Side-chain swaps in a minibinder against an Actinomycetota metallopeptidase family protein

The target is a metallopeptidase family protein from Actinomycetota, or possibly one domain of it: MKIEDFSLLVEKVIEGLPEDFSAALDEGNVSVVAQEHPDRSDLDAAGITEHSALLGLYQGVPPTSRGRGYSLVLPDKITIYKEPIEQYARQTRRSVTDVVREVVLHEIAHHFGLPDWRLRELGY

The starting design is a 68-residue minibinder: MSRLEAELRLVMAFLRLVSREGAGGRLSPEDFEWLKRALRRRYSDPEDREALEEVVREIDRYEREYLR

Predicted starting complex, target first:
């Protein structure tokens, strides 16, 4: 599908999460964006392993200052990669919607420190 | 809202989601330790210490109710 259609699909997935989850993303200023494929810096940041393609990536902006009146901190960003996800969905015979949902939740949980093998056990 | 408060709301929303779905298994005490360790690593500055301990206490409270 085109990137514009994929972006709308991603937005729908986020809107379909439980209300407390969608609200927490908004309140936490976490943006979820679509991209055609990872660029080089994304791959470097993810530390690609032997058994994974990069389907998504959580990038937090570390706190830079704690002073009162400091400028707005850039939002955390979850990037969802269209080409790898479409390939994975085809290979596994899963809907693109279901794969996107799994990837979003996986990246959030991984950000909270759960290792990949444990997330797979939990179904994420 | 502070960064830590936002992270708490997101992690609690995730924990509630896993509890509702129950697919693939249940959270273990080790999962809660990973959450807390990751937060401590990200918020290691002294000025975050009090707020971080409040967040950790809320996660511990949820864990006790969840594993009950």
């Amino acid at each position: 599908m085109k990137i514009e259609d994929f972006s709308l699909l991603v937005e729908k997935v986020i809107e379909g999460l439980p209300e407390d989850f969608s609200a927490a993303l908004d309140e936490g200023n976490v943006s979820v964006v679509a991209q055609e494929h990872p660029d080089r810096s994304d791959l470097d940041a993810a530390g690609i392993t032997e058994h994974s393609a990069l389907l998504g990536l959580y990038q937090g902006v570390p706190p830079t200052s704690r002073g009162r009146g400091y400028s707005l901190v850039l939002p955390d960003k979850i990037t969802i990669y269209k080409e790898p996800i479409e390939q994975y969905a085809r290979q596994t015979r899963r809907s693109v919607t279901d794969v996107v949902r799994e990837v979003v939740l996986h990246e959030i949980a991984h950000h909270f420190g759960l290792p990949d093998w444990r997330l797979r056990e939990l179904g994420y | 809202m502070s960064r830590l408060e936002a992270e708490l709301r997101l992690v609690m929303a995730f924990l509630r989601l896993v509890s509702r779905e129950g697919a693939g298994g249940r959270l273990s005490p080790e999962d809660f330790e990973w959450l807390k360790r990751a937060l401590r690593r990200r918020y290691s500055d002294p000025e975050d210490r009090e707020a971080l301990e409040e967040v950790v206490r809320e996660i511990d409270r949820y864990e006790r109710e969840y594993l009950r």

All structures and binding outcomes described here are computed, and none has been measured.

1. The first trial pairs Val18→Ile, in the binder's first helix, with Ala23→Pro, in the following loop. Val18 rests against target Tyr124, while Ala23 only grazes target Leu122 and Gly123. Together the swaps are expected to reduce affinity, and the starting sequence remains the working design. Ile18 still meets Tyr124, but Pro23 finds no lasting partner, and binder Glu21 loses its salt bridge to target Arg101 and its hydrogen bond to Tyr124. Proline may constrain the loop unfavorably, although neither swap is tested alone.

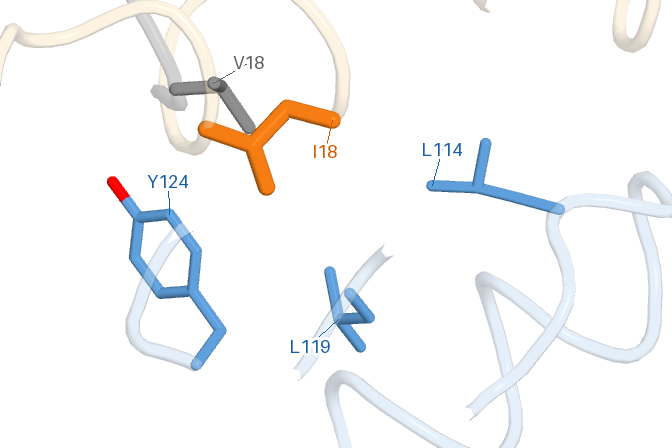
Val18→Ile beside target Leu114, Leu119 and Tyr124, with the old side chain in gray, the new one in orange and target residues in blue. The close-ups each come from a single predicted structure, whose polar contacts are dashed; some don't hold up in repeat predictions, and the text doesn't count them.

2. Arg9→Glu reverses a charge on the binder's first helix, where the arginine forms a salt bridge with target Glu27. The swap is expected to reduce affinity and is set aside. Glu9 lies close to the same target carboxylate, so the likely cause is that an attraction has become a repulsion.

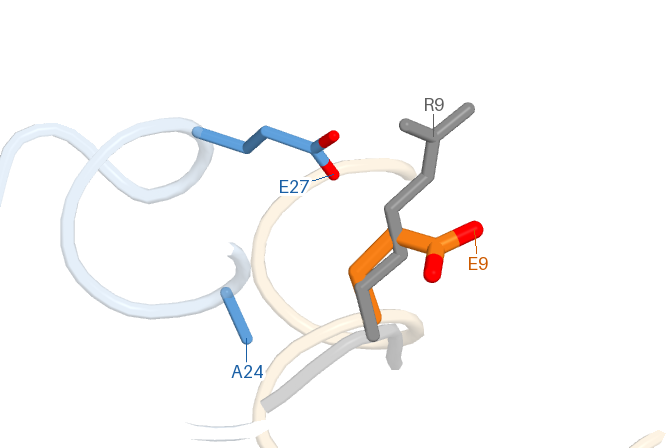
Arg9→Glu with target Ala24 and Glu27.

3. Arg42→Tyr and Tyr43→Ile alter the end of the binder's second helix and the adjoining loop. Arg42 lies against target His111 and hydrogen-bonds to its backbone, and Tyr43 touches target Pro63. This pair is expected to reduce affinity sharply and is discarded. Tyr42 meets Pro63 instead of His111, Ile43 has no stable contact, and binder Trp34 parts from target Trp117 and Arg118. Losing the hold on His111 is a plausible cause, but the two swaps cannot be separated.

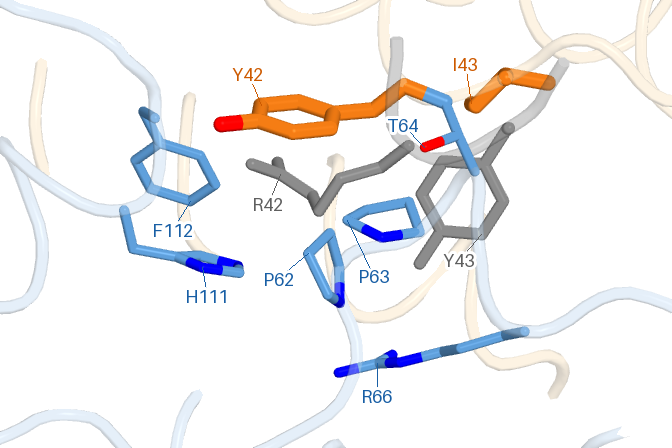
Arg42→Tyr and Tyr43→Ile near target Pro63, Arg66, His111 and Phe112.

4. Leu27→His changes a residue in the loop between the binder's first two helices, which makes only glancing contact with target Arg118 and Leu122. Affinity is expected to be greatly reduced, so leucine stays. The variant cannot be placed on the target with confidence, and the faint original contacts do not explain so large an effect.

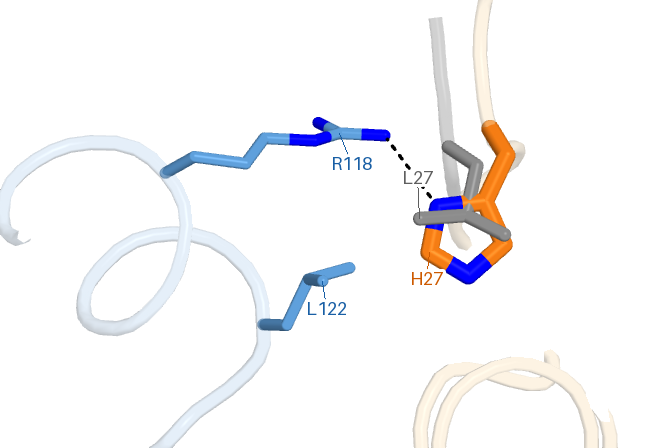
Leu27→His beside target Arg118 and Leu122.

5. Leu27→Ala shortens the same binder side chain at the fringe of target Arg118 and Leu122. This swap too is expected to reduce affinity severely, and the working design is unchanged. Again no reliable bound arrangement emerges. Since neither a polar ring nor a methyl group substitutes for it, the leucine may supply hydrophobic bulk that holds the binder's own loop in shape.

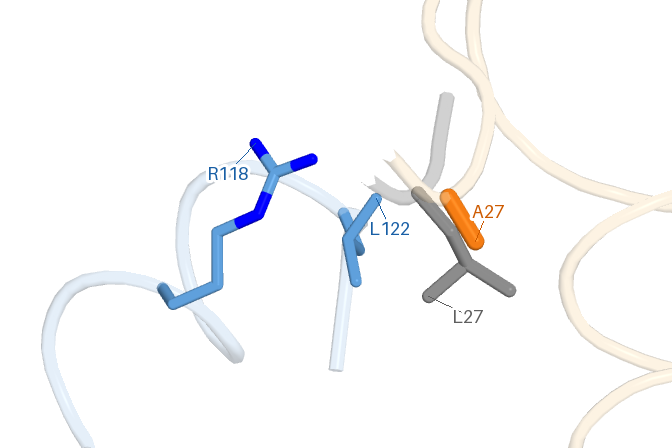
Leu27→Ala beside target Arg118 and Leu122.

6. Arg9→Tyr, in the binder's first helix, is combined with Arg20→Ile, just beyond that helix. The arginines form salt bridges with target Glu27 and Asp20, respectively. The combination is expected to reduce affinity and is not retained. Tyr9 lies against target Ala24 and Glu27, and binder Ala6 reaches target Gly28, but Ile20 makes no persistent contact. The added packing apparently fails to repay the lost charge pairing along this acidic stretch, though each swap's share is unknown.

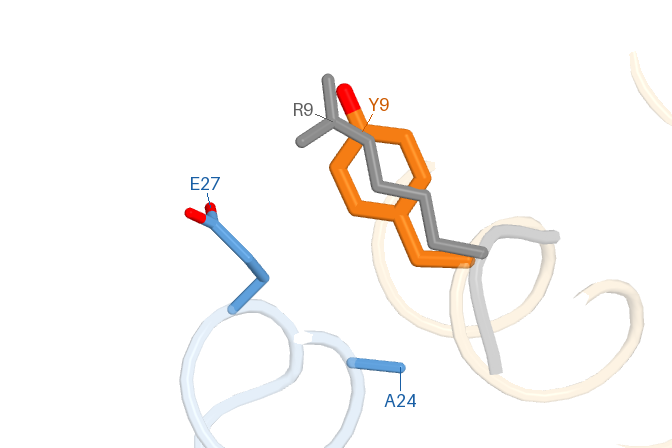
Arg9→Tyr with target Ala24 and Glu27.

7. Ala13→Val enlarges a residue in the binder's first helix that sits against target Asp20 and Phe21. A steep reduction in affinity is expected, and alanine is kept. The prediction yields no trustworthy complex. Probably the helix approaches the target too closely here to admit a branched side chain, and valine also favors helices less than alanine does.

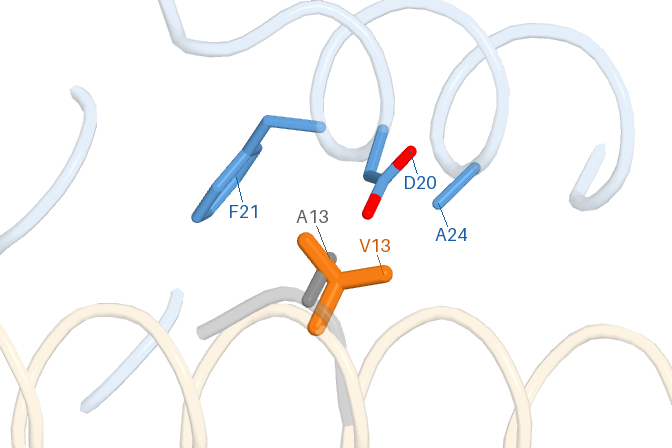
Ala13→Val against target Asp20, Phe21 and Ala24.

8. Ala23→Lys lengthens the binder loop residue that brushes target Leu122 and Gly123. The swap is expected to enhance affinity, and it enters the working design. Lys23 packs against target Gly123 and Tyr124, while target Leu114 gains contact with binder Phe14 and Trp34 and loses it with Leu35. The lysine also approaches the like-charged target Arg101, so the benefit more plausibly comes from its reach: a long, flexible chain can lie along the end of the target, as neither alanine nor proline does.

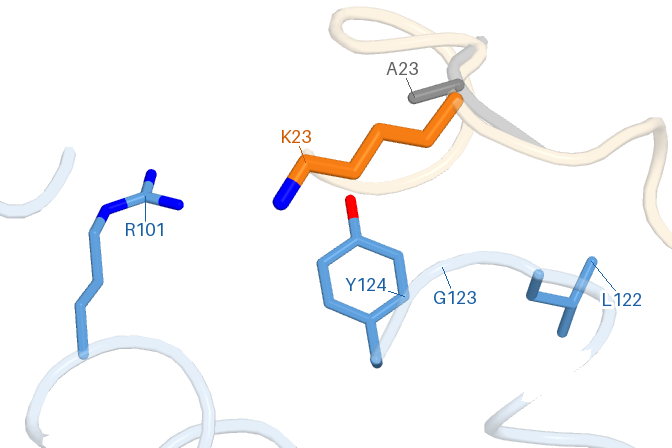
Ala23→Lys among target Arg101, Leu122, Gly123 and Tyr124.

9. Glu7→Lys acts on the binder's first helix, where the glutamate hydrogen-bonds to target His111 and sits near the like-charged target Asp76. It is expected to reduce affinity relative to the Lys23 design, so Glu7 remains. Lys7 does form a salt bridge with Asp76 and touches target Phe112, but the His111 bond disappears. Binder Asp31 and Trp34 also leave target Leu114, and Trp34 leaves target Trp117. The histidine contact and the seating of the second helix seem to be worth more than the improved charge match.

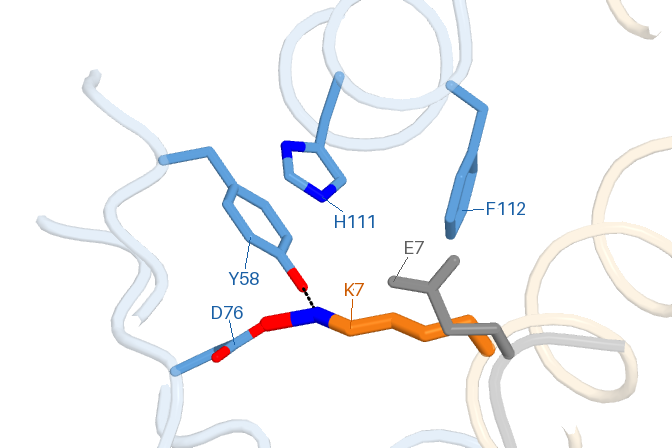
Glu7→Lys with target Tyr58, Asp76, His111 and Phe112.

10. Met1→Lys, at the binder's amino terminus, accompanies Arg42→Asn in the second helix. Met1 touches target Glu27, and Arg42 packs and hydrogen-bonds at target His111. The pair is expected to reduce affinity substantially and is dropped. Lys1 settles on no partner, and Asn42 contacts target Pro63 in place of His111. The resemblance to trial 3 points toward position 42, although a second swap again clouds the attribution.

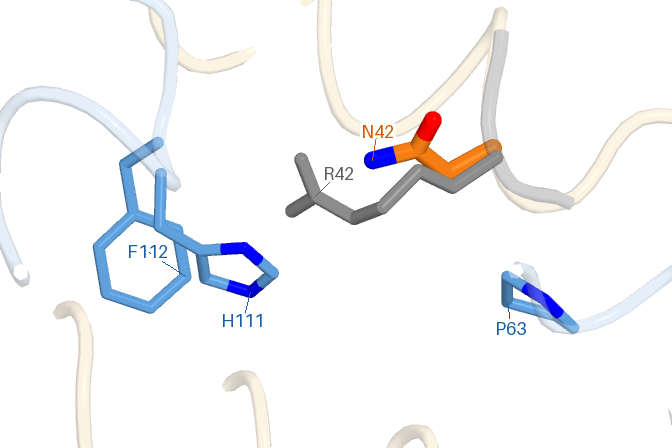
Arg42→Asn near target Pro63, His111 and Phe112.

11. Leu17→Tyr places an aromatic ring late in the binder's first helix, where the leucine contacts target Pro18, Phe21 and Leu105. An enhancement of affinity is expected, and Tyr17 joins Lys23 in the working design. The tyrosine keeps those partners and adds both packing and a backbone hydrogen bond with target Tyr124. Binder Phe14 shifts from target Phe21 toward Leu105 and Ile108, while binder Leu10 gives up target Ala24 and Ile108. The larger side chain probably spans this hydrophobic patch more fully, with a polar tip suited to its edge.

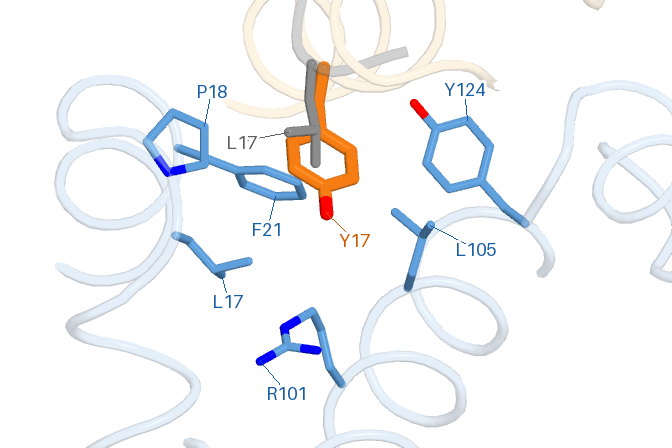
Leu17→Tyr among target Leu17, Pro18, Phe21, Arg101, Leu105 and Tyr124.

12. Glu21→Lys, in the loop after the binder's first helix, is tried with Ala38→Leu in the second helix. Glu21 now lies against target Tyr124 and shares a backbone hydrogen bond with it, while Ala38 touches target Phe112. These swaps are expected to reduce affinity greatly, and neither is carried forward. Lys21 has no regular partner, Leu38 meets target Gly113 instead of Phe112, and binder Asp31 and Trp34 lose contacts further along the target chain. Leucine may wedge the second helix away, or the charge reversal may unsettle the loop; the trial cannot distinguish these.

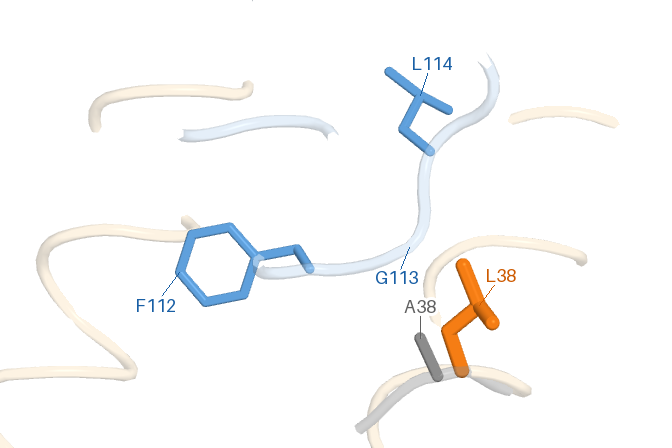
Ala38→Leu near target Phe112, Gly113 and Leu114, with the old binder superimposed on the new pose.

13. Val11→Thr and Tyr17→Leu both fall in the binder's first helix. Val11 contacts target Phe112, and Tyr17 stretches from target Pro18, Phe21 and Leu105 to Tyr124. Affinity is expected to be much reduced, leaving the working design as it stands. The restored leucine no longer reaches Tyr124, and binder Phe14 withdraws from target Leu105 and Ile108, undoing the changes of trial 11. Thr11 still touches Phe112, but the size of the loss suggests that a hydroxyl against this nonpolar ring carries a further cost.

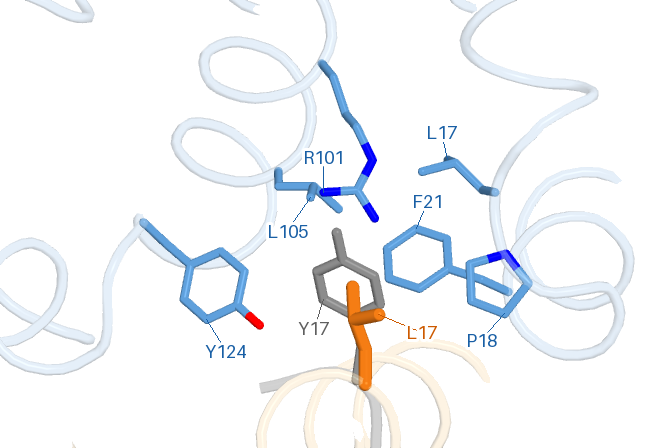
Tyr17→Leu among target Leu17, Pro18, Phe21, Arg101, Leu105 and Tyr124.

14. Trp34→Thr and Leu35→Met change neighbors in the binder's second helix. Trp34 covers target Leu114, Pro115, Trp117 and Arg118, whereas Leu35 scarcely reaches target Phe112. The pair is expected to enhance affinity, and both swaps pass into the working design. Thr34 sits against target Gly113 and Leu114, and Met35 engages Phe112 and Leu114. In the first helix, binder Leu10 regains target Ile108 and Phe14 adds target Leu119. A smaller residue beside a flexible hydrophobic one may let both helices settle more snugly, though neither swap can be credited alone.

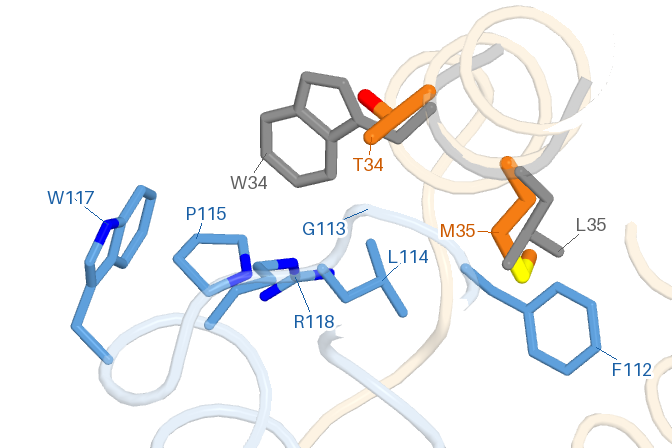
Trp34→Thr and Leu35→Met along target Phe112, Gly113, Leu114, Pro115, Trp117 and Arg118.

15. Arg42→Met removes the charge from the binder's second-helix residue that packs against target His111 and now hydrogen-bonds to both its backbone and its side chain. Affinity is expected to stay about the same, and the working design keeps arginine. Met42 preserves the packing without the hydrogen bonds. Since tyrosine and asparagine both lose His111, a long, flexible chain lying against the histidine appears to matter more than the polar bonds.

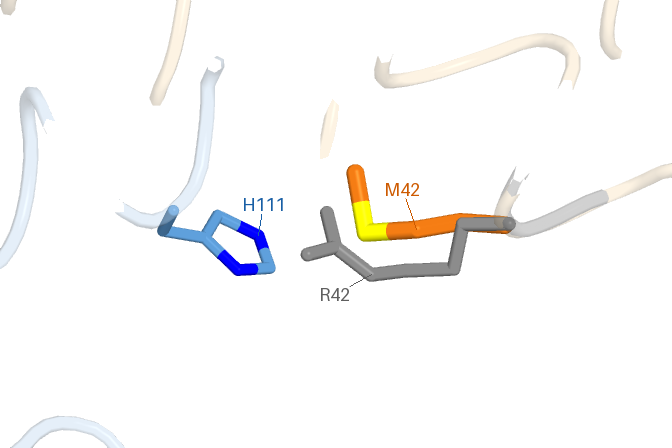
Arg42→Met against target His111.

16. Gly25→Ala adds a methyl group in the loop between the binder's first two helices, where glycine just skims target Glu121 and Leu122. Little change in affinity is expected, and the swap is not adopted. Ala25 forms a backbone-to-backbone hydrogen bond with Glu121, which may bring little net gain because it replaces bonds to water at the rim of the interface.

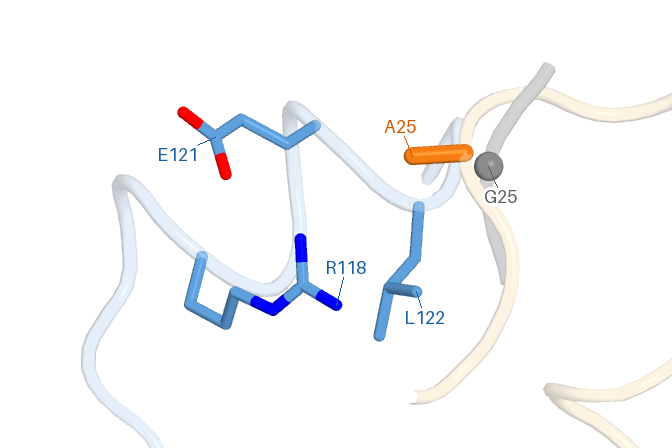
Gly25→Ala near target Arg118, Glu121 and Leu122.

The best design overall is that of trial 14, carrying Leu17→Tyr, Ala23→Lys, Trp34→Thr and Leu35→Met. It is expected to have much higher affinity than the starting design, and its interface is predicted with confidence.

Its sequence is: MSRLEAELRLVMAFLRYVSREGKGGRLSPEDFETMKRALRRRYSDPEDREALEEVVREIDRYEREYLR

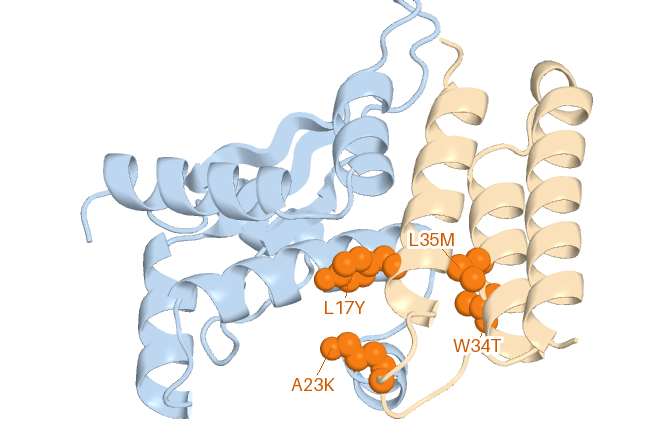
The whole final complex, with the target in pale blue, the binder in pale orange and the side chains that differ from the start as orange spheres.

The predictions favor a binder that covers the hydrophobic surface formed by target Phe21, Leu25, Leu105, Ile108, Phe112 and Leu114. Binder Leu10, Val11 and Phe14 supply much of this packing, with a small alanine at position 13 where the helix passes closest to target Asp20 and Phe21. Tyrosine is preferred to leucine at binder position 17, and together with Val18 and the long Lys23 it engages target Tyr124. On the second helix, the favored combination is a compact Thr34 beside a flexible Met35, with Ala38 against target Phe112. Leucine is best retained at binder position 27 despite its modest contact.

Around this core, the predictions favor binder Arg9 opposite target Glu27, Glu7 bonded to target His111, and a long arginine or methionine at position 42 against that histidine. The salt bridges from binder Arg16 to target Asp20 and from binder Asp31 to target Arg118 are present in the final model but untested. The swaps to avoid on the binder are charge reversal at position 7 or 9, valine at 13, and histidine or alanine at 27. Proline at 23, threonine at 11, lysine at 21, leucine at 38, and tyrosine or asparagine at 42 are also suspect, though each appears only alongside another swap.